# Side-chain changes in a nanobody against a DUF503 domain-containing protein

The site on this target, a DUF503 domain-containing protein from a Clostridia bacterium, posed a problem of mixed chemistry. Acidic and hydrophobic side chains were interspersed along a strand beside a helix, so a binder had to cover nonpolar surface close to charges that are costly to take out of water. All structures and outcomes below were computational predictions, untested by experiment.

Target sequence: MNSLRPGEKKKNMLVGTCFLTLYIHSSISLKDKRRVVQGLCHRLRKRFPVCVAEIDYQEYWQKAGLGVAYLSNESSQIYRVLQQVVNYVDCSADVEIVDFFIEIL

Starting nanobody (VHH): EVQLVESGGGVVQPGGSLRLSCAASGFTFRNSAMSWVRQAPGKGPEWVSRISRRGDRTYYADSVKGRFTISRDNSKNTLYLQMNSLRPEDTALYYCARWPFRSGEWPSSSQGTLVTVSS

Structure prediction before any mutation:
């Protein structure tokens, strides 16, 4: 015999993801692309409370798929943080975001 | 489902101008780079132009540089191609697509808009 009492909080655990498709204009080899992408992932991990990895297009010299994940109890916070990640990457001179989408799992 | 609907084609004389439009739906238009591709009768597809997500970077095939201008209005989910100084070799069926191209978005995913440049 259990019921919710006044003041009891509903637990929310939300995971947001952002998938970024990147184009690296100056890259002329897989080594060049990987160095650029690894550097970007390092900077993202330092600046944001996110998980990040290259998850697609690993064999392309000038294309990369970057996956970003963020955990929060509010969807608005997820969109805010992931948009900040997108804005940060947009300011990077060494890559161009050619597509992205944000999704709450 | 992604939908791209091209319009604005027609018949014009050499030296004339046309403005093509591409209405987009089924995806977040402002988050995707976009392109124009054309296919002349009896020829394979030819990339024409590309524009960045925000519209601040544009790229053109050598054959159209200085004559064509790609643009976008993200508030209207619409892509444009302004074609000036048209030549008979610009005659083609014109398609818009997301860039980089995805399977199913190459010319077979839309009807295109026909541009005919003739005397």
């Amino acid at each position: 015999m259990n019921s919710l009492r006044p003041g009891e909080k509903k637990k929310n655990m939300l995971v947001g993801t952002c998938f970024l498709t990147l184009y690296i204009h100056s890259s002329i080899s897989l080594k060049d692309k990987r160095r650029v992408v690894q550097g970007l992932c390092h900077r993202l991990r330092k600046r944001f409370p996110v998980c990040v990895a290259e998850i697609d297009y690993q064999e392309y010299w000038q294309k990369a798929g970057l996956g970003v994940a963020y955990l929060s109890n509010e969807s608005s916070q997820i969109y805010r943080v992931l948009q900040q990640v997108v804005n940060y990457v947009d300011c990077s001179a060494d890559v161009e975001i050619v597509d992205f989408f944000i999704e709450i799992l | 489902e992604v939908q791209l609907v091209e319009s604005g084609g027609g018949v014009v004389q050499p030296g004339g101008s046309l403005r093509l439009s591409c209405a987009a739906s089924g995806f977040t238009f402002r988050n995707s780079a976009m392109s124009w591709v054309r296919q002349a009768p009896g020829k394979g597809p030819e990339w024409v132009s590309r524009i960045s997500r925000r519209g601040d970077r544009t790229y053109y095939a050598d054959s159209v540089k200085g004559r064509f201008t790609i643009s976008r209005d993200n508030s209207k989910n619409t892509l444009y191609l302004q074609m000036n100084s048209l030549r008979p070799e610009d005659t083609a069926l014109y398609y818009c697509a997301r860039w980089p191209f995805r399977s199913g978005e190459w010319p077979s995913s839309s009807q295109g808009t026909l541009v005919t440049v003739s005397s």

Residues were numbered sequentially along each chain, not by an antibody scheme. In the starting model, binder N31 and A33 formed backbone hydrogen bonds with target F100 and V98, while binder arginines paired with target D90, E96 and D99. Each mutant was made from, and compared with, the best design so far, called the reference.

## D56S

Swapping in D56S was predicted to weaken binding. Binder D56 had no lasting contact with the target, yet the mutant could not be placed reliably, so the contacts did not explain the loss.

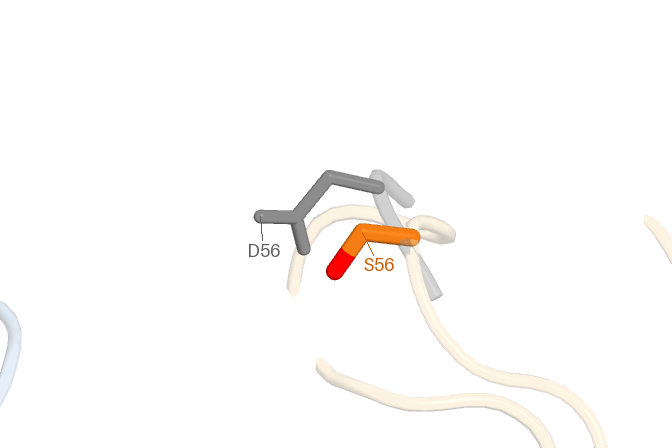
D56S, with the old side chain gray and the new one orange; target residues, blue in other close-ups, are too distant to appear. Throughout, dashed lines are the polar contacts of just the one model drawn; the text counts only contacts that most of the models share.

## R54Y

The model suggested that R54Y left affinity far lower than before. Binder R54 had formed a salt bridge with target D90 on the helix, and the mutant had no dependable binding position. A neutral tyrosine probably could not replace that charge pair.

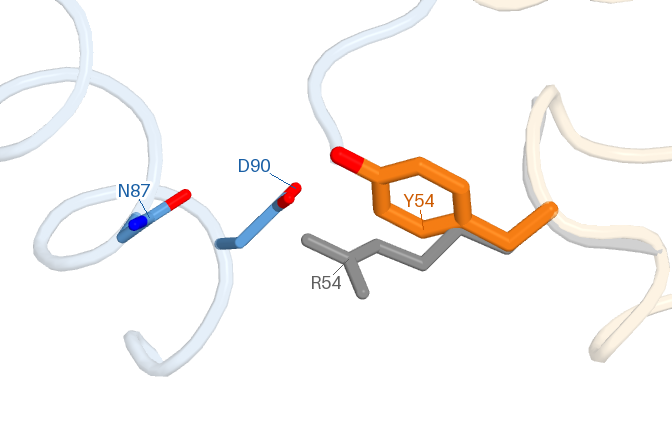
R54Y laid onto the earlier design's pose, with target N87 and D90.

## A33S

Following A33S, the target was expected to be bound about as well as by the reference. Serine kept alanine's backbone hydrogen bond and packing with target V98, although binder N31 lost a hydrogen bond to the backbone of target F100. Another small side chain apparently fitted here, but the starting design remained the reference.

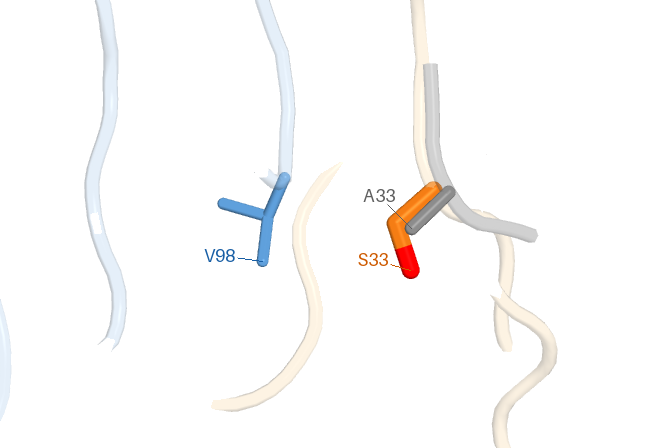
A33S beside target V98.

## S32R and R53F

The mutant with S32R and R53F far outperformed the reference in predicted binding. Binder S32 had hydrogen-bonded to target D99, whereas R32 formed a salt bridge with it and lay against both it and target V98. Binder F53 gave up arginine's salt bridge to target D90 and hydrogen bond to the target I97 backbone, and rested against target D90, I97 and F100.

The pose shifted, adding a hydrogen bond from binder R54 to target N87 and a salt bridge from binder R57 to target E96. Binder D56 also came near the like-charged target D90, and binder N31 and A33 lost some contact with the strand. The gain could not be assigned to either change alone, and both entered the new reference.

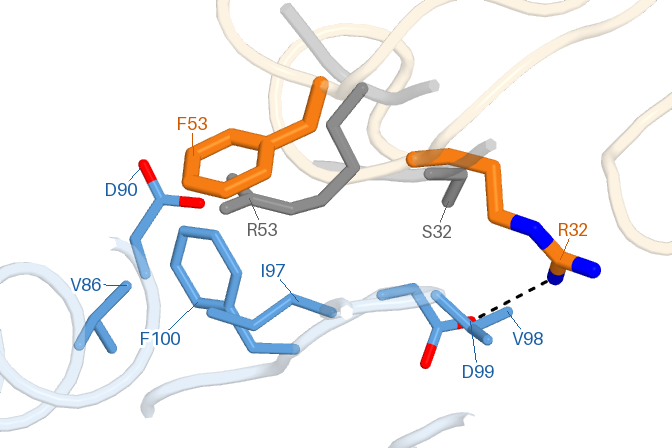
R53F and S32R with target V86, D90, I97, V98, D99 and F100.

## F53R and P100G

Introducing F53R and P100G gave a much weaker predicted binder. Binder R53 recovered its salt bridge with target D90, but binder R57 lost its own with target E96. Binder P100 had rested on target V98, while glycine only grazed target K63. Losing the aromatic ring, the rigid proline or both may have been responsible.

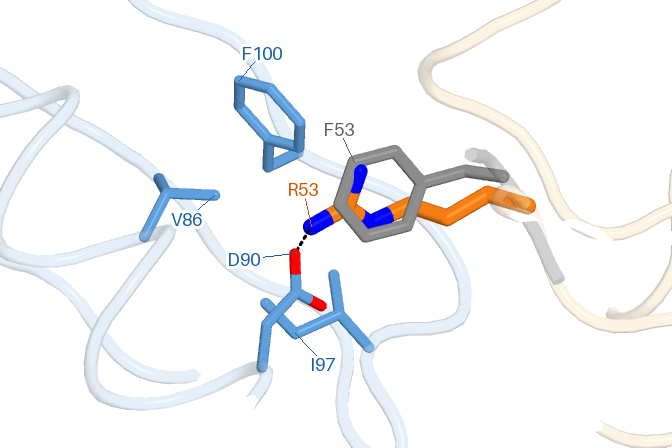
F53R with target V86, D90, I97 and F100.

## N31M and R54N

Modelled affinity was far lower with N31M and R54N. Binder N31 had lain against target F100 and hydrogen-bonded to its backbone, while binder R54 had engaged target N87 and D90. The mutant found no reliable placement, plausibly because it lacked both a polar amide at the strand and a positive charge at the helix.

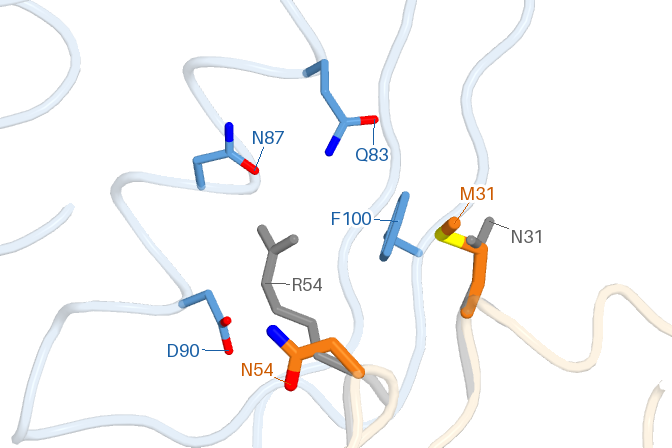
N31M and R54N laid onto the earlier design's pose, with target Q83, N87, D90 and F100.

## A33L

After A33L, the target was predicted to be bound far less well than by the reference. Binder A33 had paired its backbone with target V98, and no convincing complex emerged with leucine. Since serine had been tolerated in the starting design, leucine was probably too bulky for so close an approach.

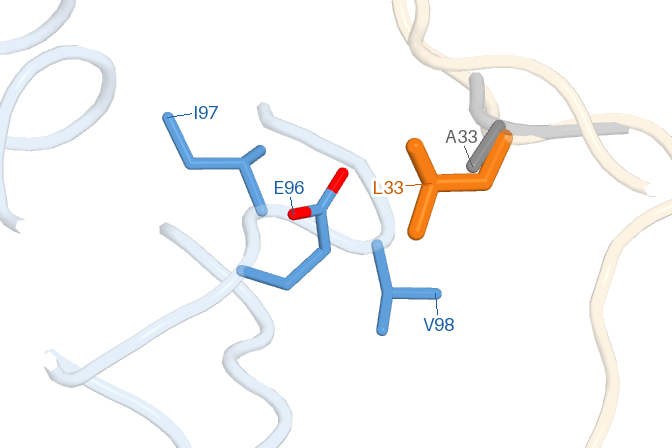
A33L laid onto the earlier design's pose, with target E96, I97 and V98.

## S52K

The S52K mutant roughly matched the reference in computed binding. Binder S52 had only brushed target E96; lysine lay against it and reached target D90 with a salt bridge and a hydrogen bond to its backbone. Binder R57, however, lost its salt bridge with target E96, which may have cancelled the gain. The change was not kept.

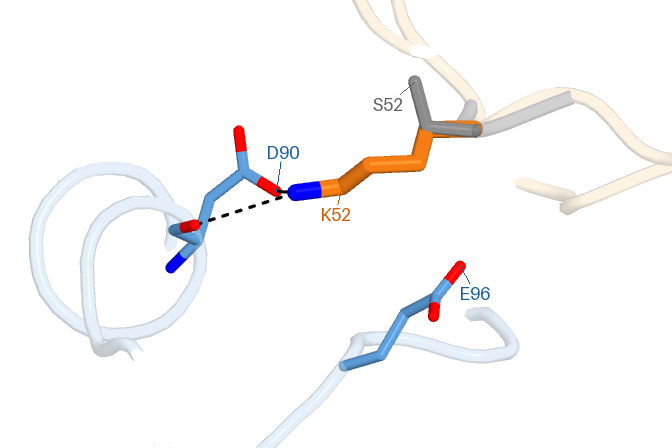
S52K with target D90 and E96.

## F53L

Swapping in F53L was predicted to leave a far weaker binder. Leucine still touched target I97 and F100 but no longer target D90. Binder R57 traded its salt bridge with target E96 for hydrogen bonds to the backbone of target S92 and V95. Hydrophobicity alone seemed insufficient, and the broad aromatic ring probably filled the space between helix and strand better.

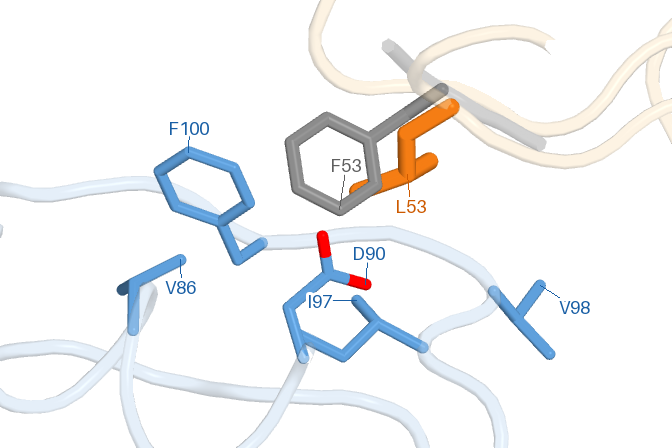
F53L with target V86, D90, I97, V98 and F100.

## R32S and F53K

The model suggested that R32S with F53K lowered affinity sharply. These changes removed the arginine paired with target D99 and the ring covering target I97 and F100, and the mutant's position was uncertain. Either loss could have contributed.

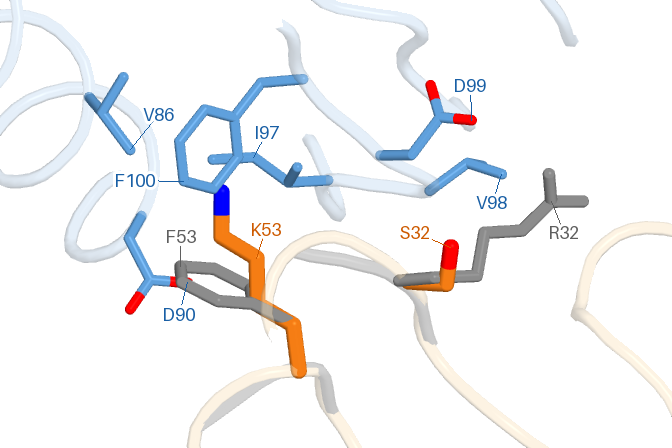
F53K and R32S laid onto the earlier design's pose, with target V86, D90, I97, V98, D99 and F100.

## N31W

Following N31W, binding was expected to be far worse than in the reference. Asparagine had both touched target F100 and hydrogen-bonded to its backbone, whereas the mutant yielded no trustworthy complex. The large indole probably could not reproduce that close polar fit.

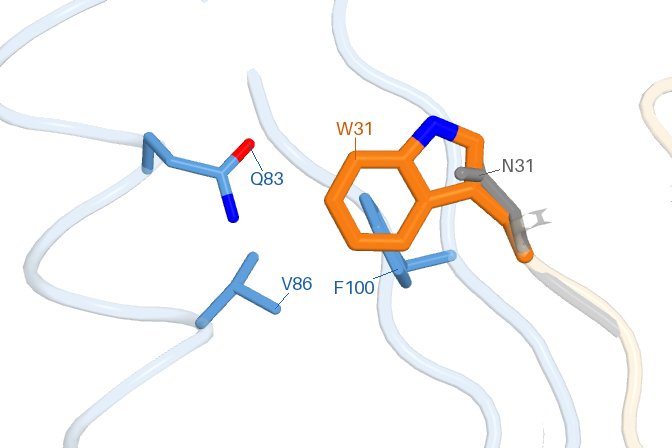
N31W laid onto the earlier design's pose, with target Q83, V86 and F100.

## R54A

The R54A mutant fell far short of the reference in predicted binding. Alanine could supply neither the hydrogen bond to target N87 nor the salt bridge to target D90, and no pose was well supported. As both small and large neutral replacements had fared badly, this position appeared to need a long, positive side chain.

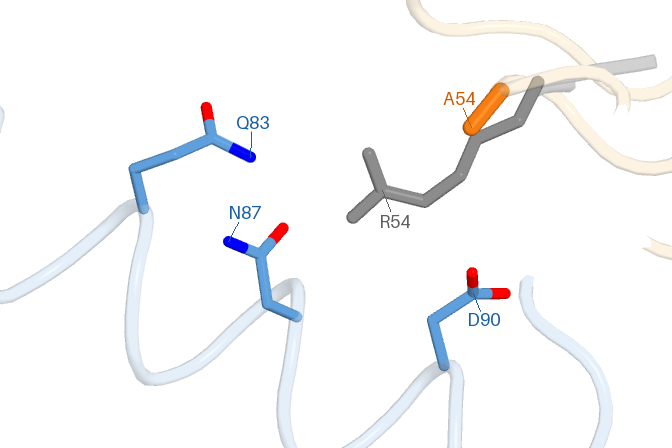
R54A with target Q83, N87 and D90.

## R32L

Introducing R32L made the nanobody a much weaker binder in the model. Leucine still touched target D99 but lost the salt bridge and the contact with target V98, and binder R57 parted from target E96. New contacts from binder N31 and Y59 did not compensate, which suggested that the charge opposite target D99 mattered.

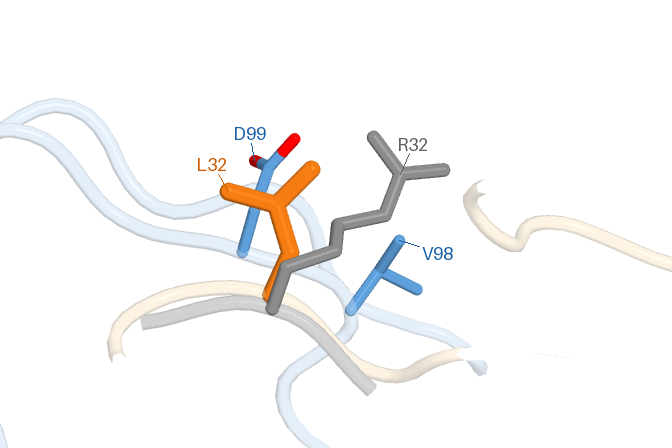
R32L with target V98 and D99.

## P100I

P100I left predicted affinity about where it was. Isoleucine lost proline's contact with target V98, while binder A33 regained packing there and binder F101 replaced binder W99 against target Y23. Neighbouring residues seemed to absorb the change, which was not carried forward.

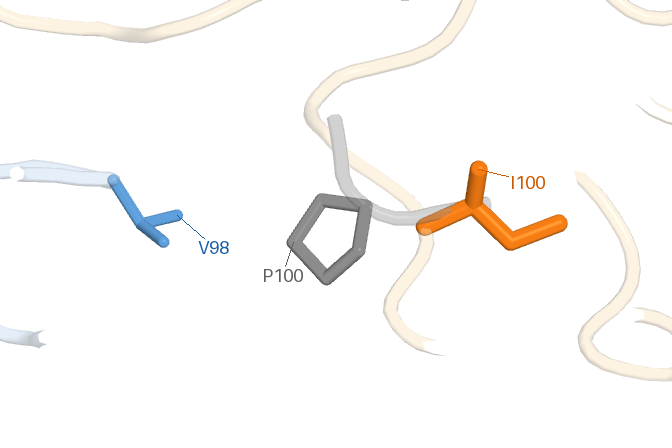
P100I near target V98.

## R32K and R54K

With R32K and R54K, the target was predicted to be bound less well than by the reference. The lysines kept the salt bridges to target D99 and D90, but lost the packing against target V98 and the hydrogen bond to target N87. Binder R57 also lost its pairing with target E96. At one or both positions, arginine's longer reach and flat guanidinium group probably offered more than charge.

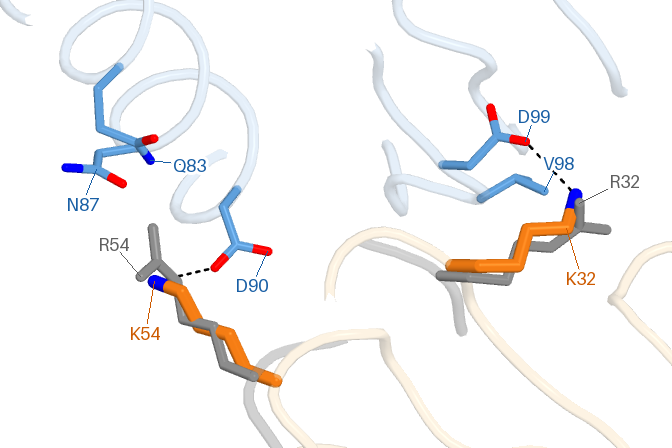
R32K and R54K with target Q83, N87, D90, V98 and D99.

## R102P

The R102P mutant outperformed the reference in computed binding and replaced it. Neither residue at binder position 102 held a persistent contact with the target. Elsewhere, binder N31 regained backbone pairing with target F100, binder A33 replaced binder R32 against target V98, and binder W99 exchanged contact with target E96 for target K63. Proline may have stiffened the loop in a favourable shape, though the contacts did not establish this.

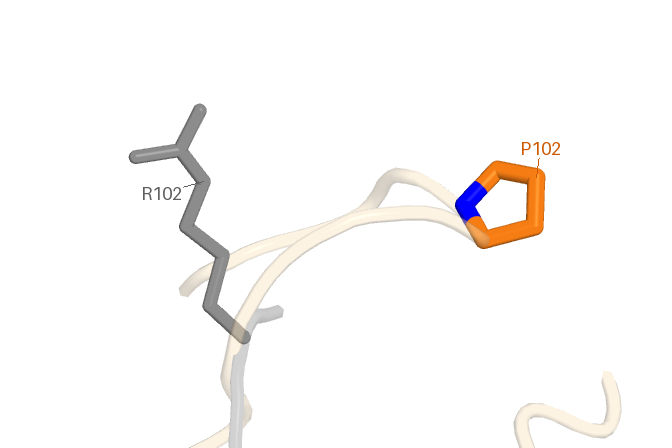
R102P with the old binder laid onto the new pose; no target residue is near enough to be drawn.

## F53R and S103F

Swapping in F53R and S103F was predicted to weaken binding greatly. Binder R53 formed a salt bridge with target D90 and a hydrogen bond to the target I97 backbone, but binder R57 lost its bridge to that aspartate, and binder N31 and R54 lost hydrogen bonds. Binder F103 made no stable contact to replace serine's hydrogen bond with target Y23. The arginines may have competed for target D90, but the effects of the two changes were not separated.

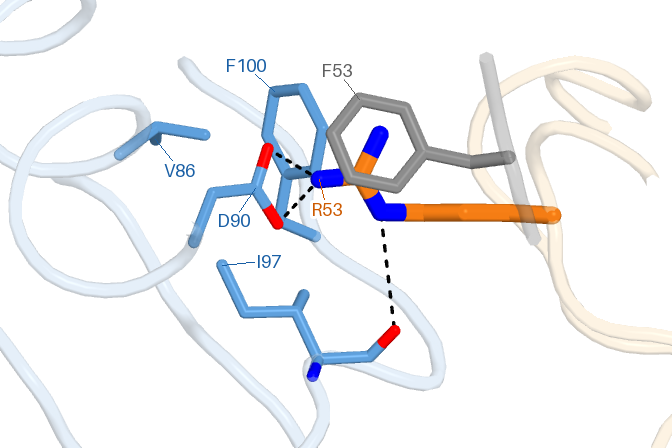
F53R with target V86, D90, I97 and F100.

## The final design and the site's preferences

The best design carried S32R, R53F and R102P. It was predicted to bind far better than the starting nanobody, with a confidently modelled interface.

Final sequence: EVQLVESGGGVVQPGGSLRLSCAASGFTFRNRAMSWVRQAPGKGPEWVSRISFRGDRTYYADSVKGRFTISRDNSKNTLYLQMNSLRPEDTALYYCARWPFPSGEWPSSSQGTLVTVSS

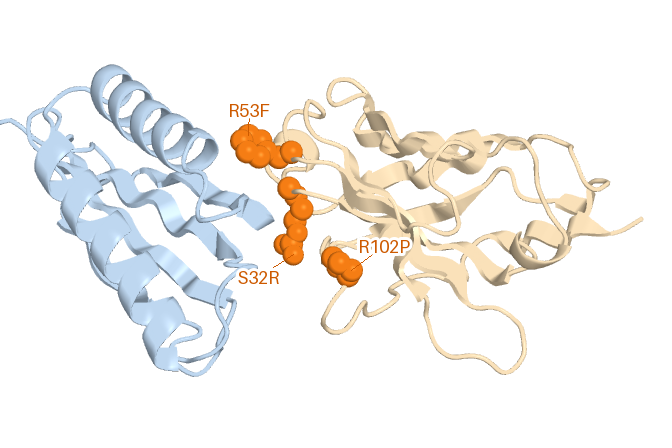
The final complex, with the target pale blue, the binder pale orange and the side chains that differ from the start as orange spheres.

The predictions favoured a binder that paired its backbone with the target strand at V98 and F100, using a small residue at binder position 33 and asparagine at 31. They favoured phenylalanine at binder position 53, over target I97 and F100, and arginines at binder positions 32 and 54, the first facing target D99 and the second target N87 and D90. Binder R50 and R57 added salt bridges to target E96, while binder W99, F101 and S103 gathered around target Y23. Proline was preferred to arginine at binder position 102, apparently for indirect reasons.

The predictions argued against bulky residues at binder positions 31 and 33, neutral ones at 32 and 54, and loss of the ring at 53. Adding another positive charge near target D90 brought no predicted gain in the mutants tried, even when it formed a new salt bridge.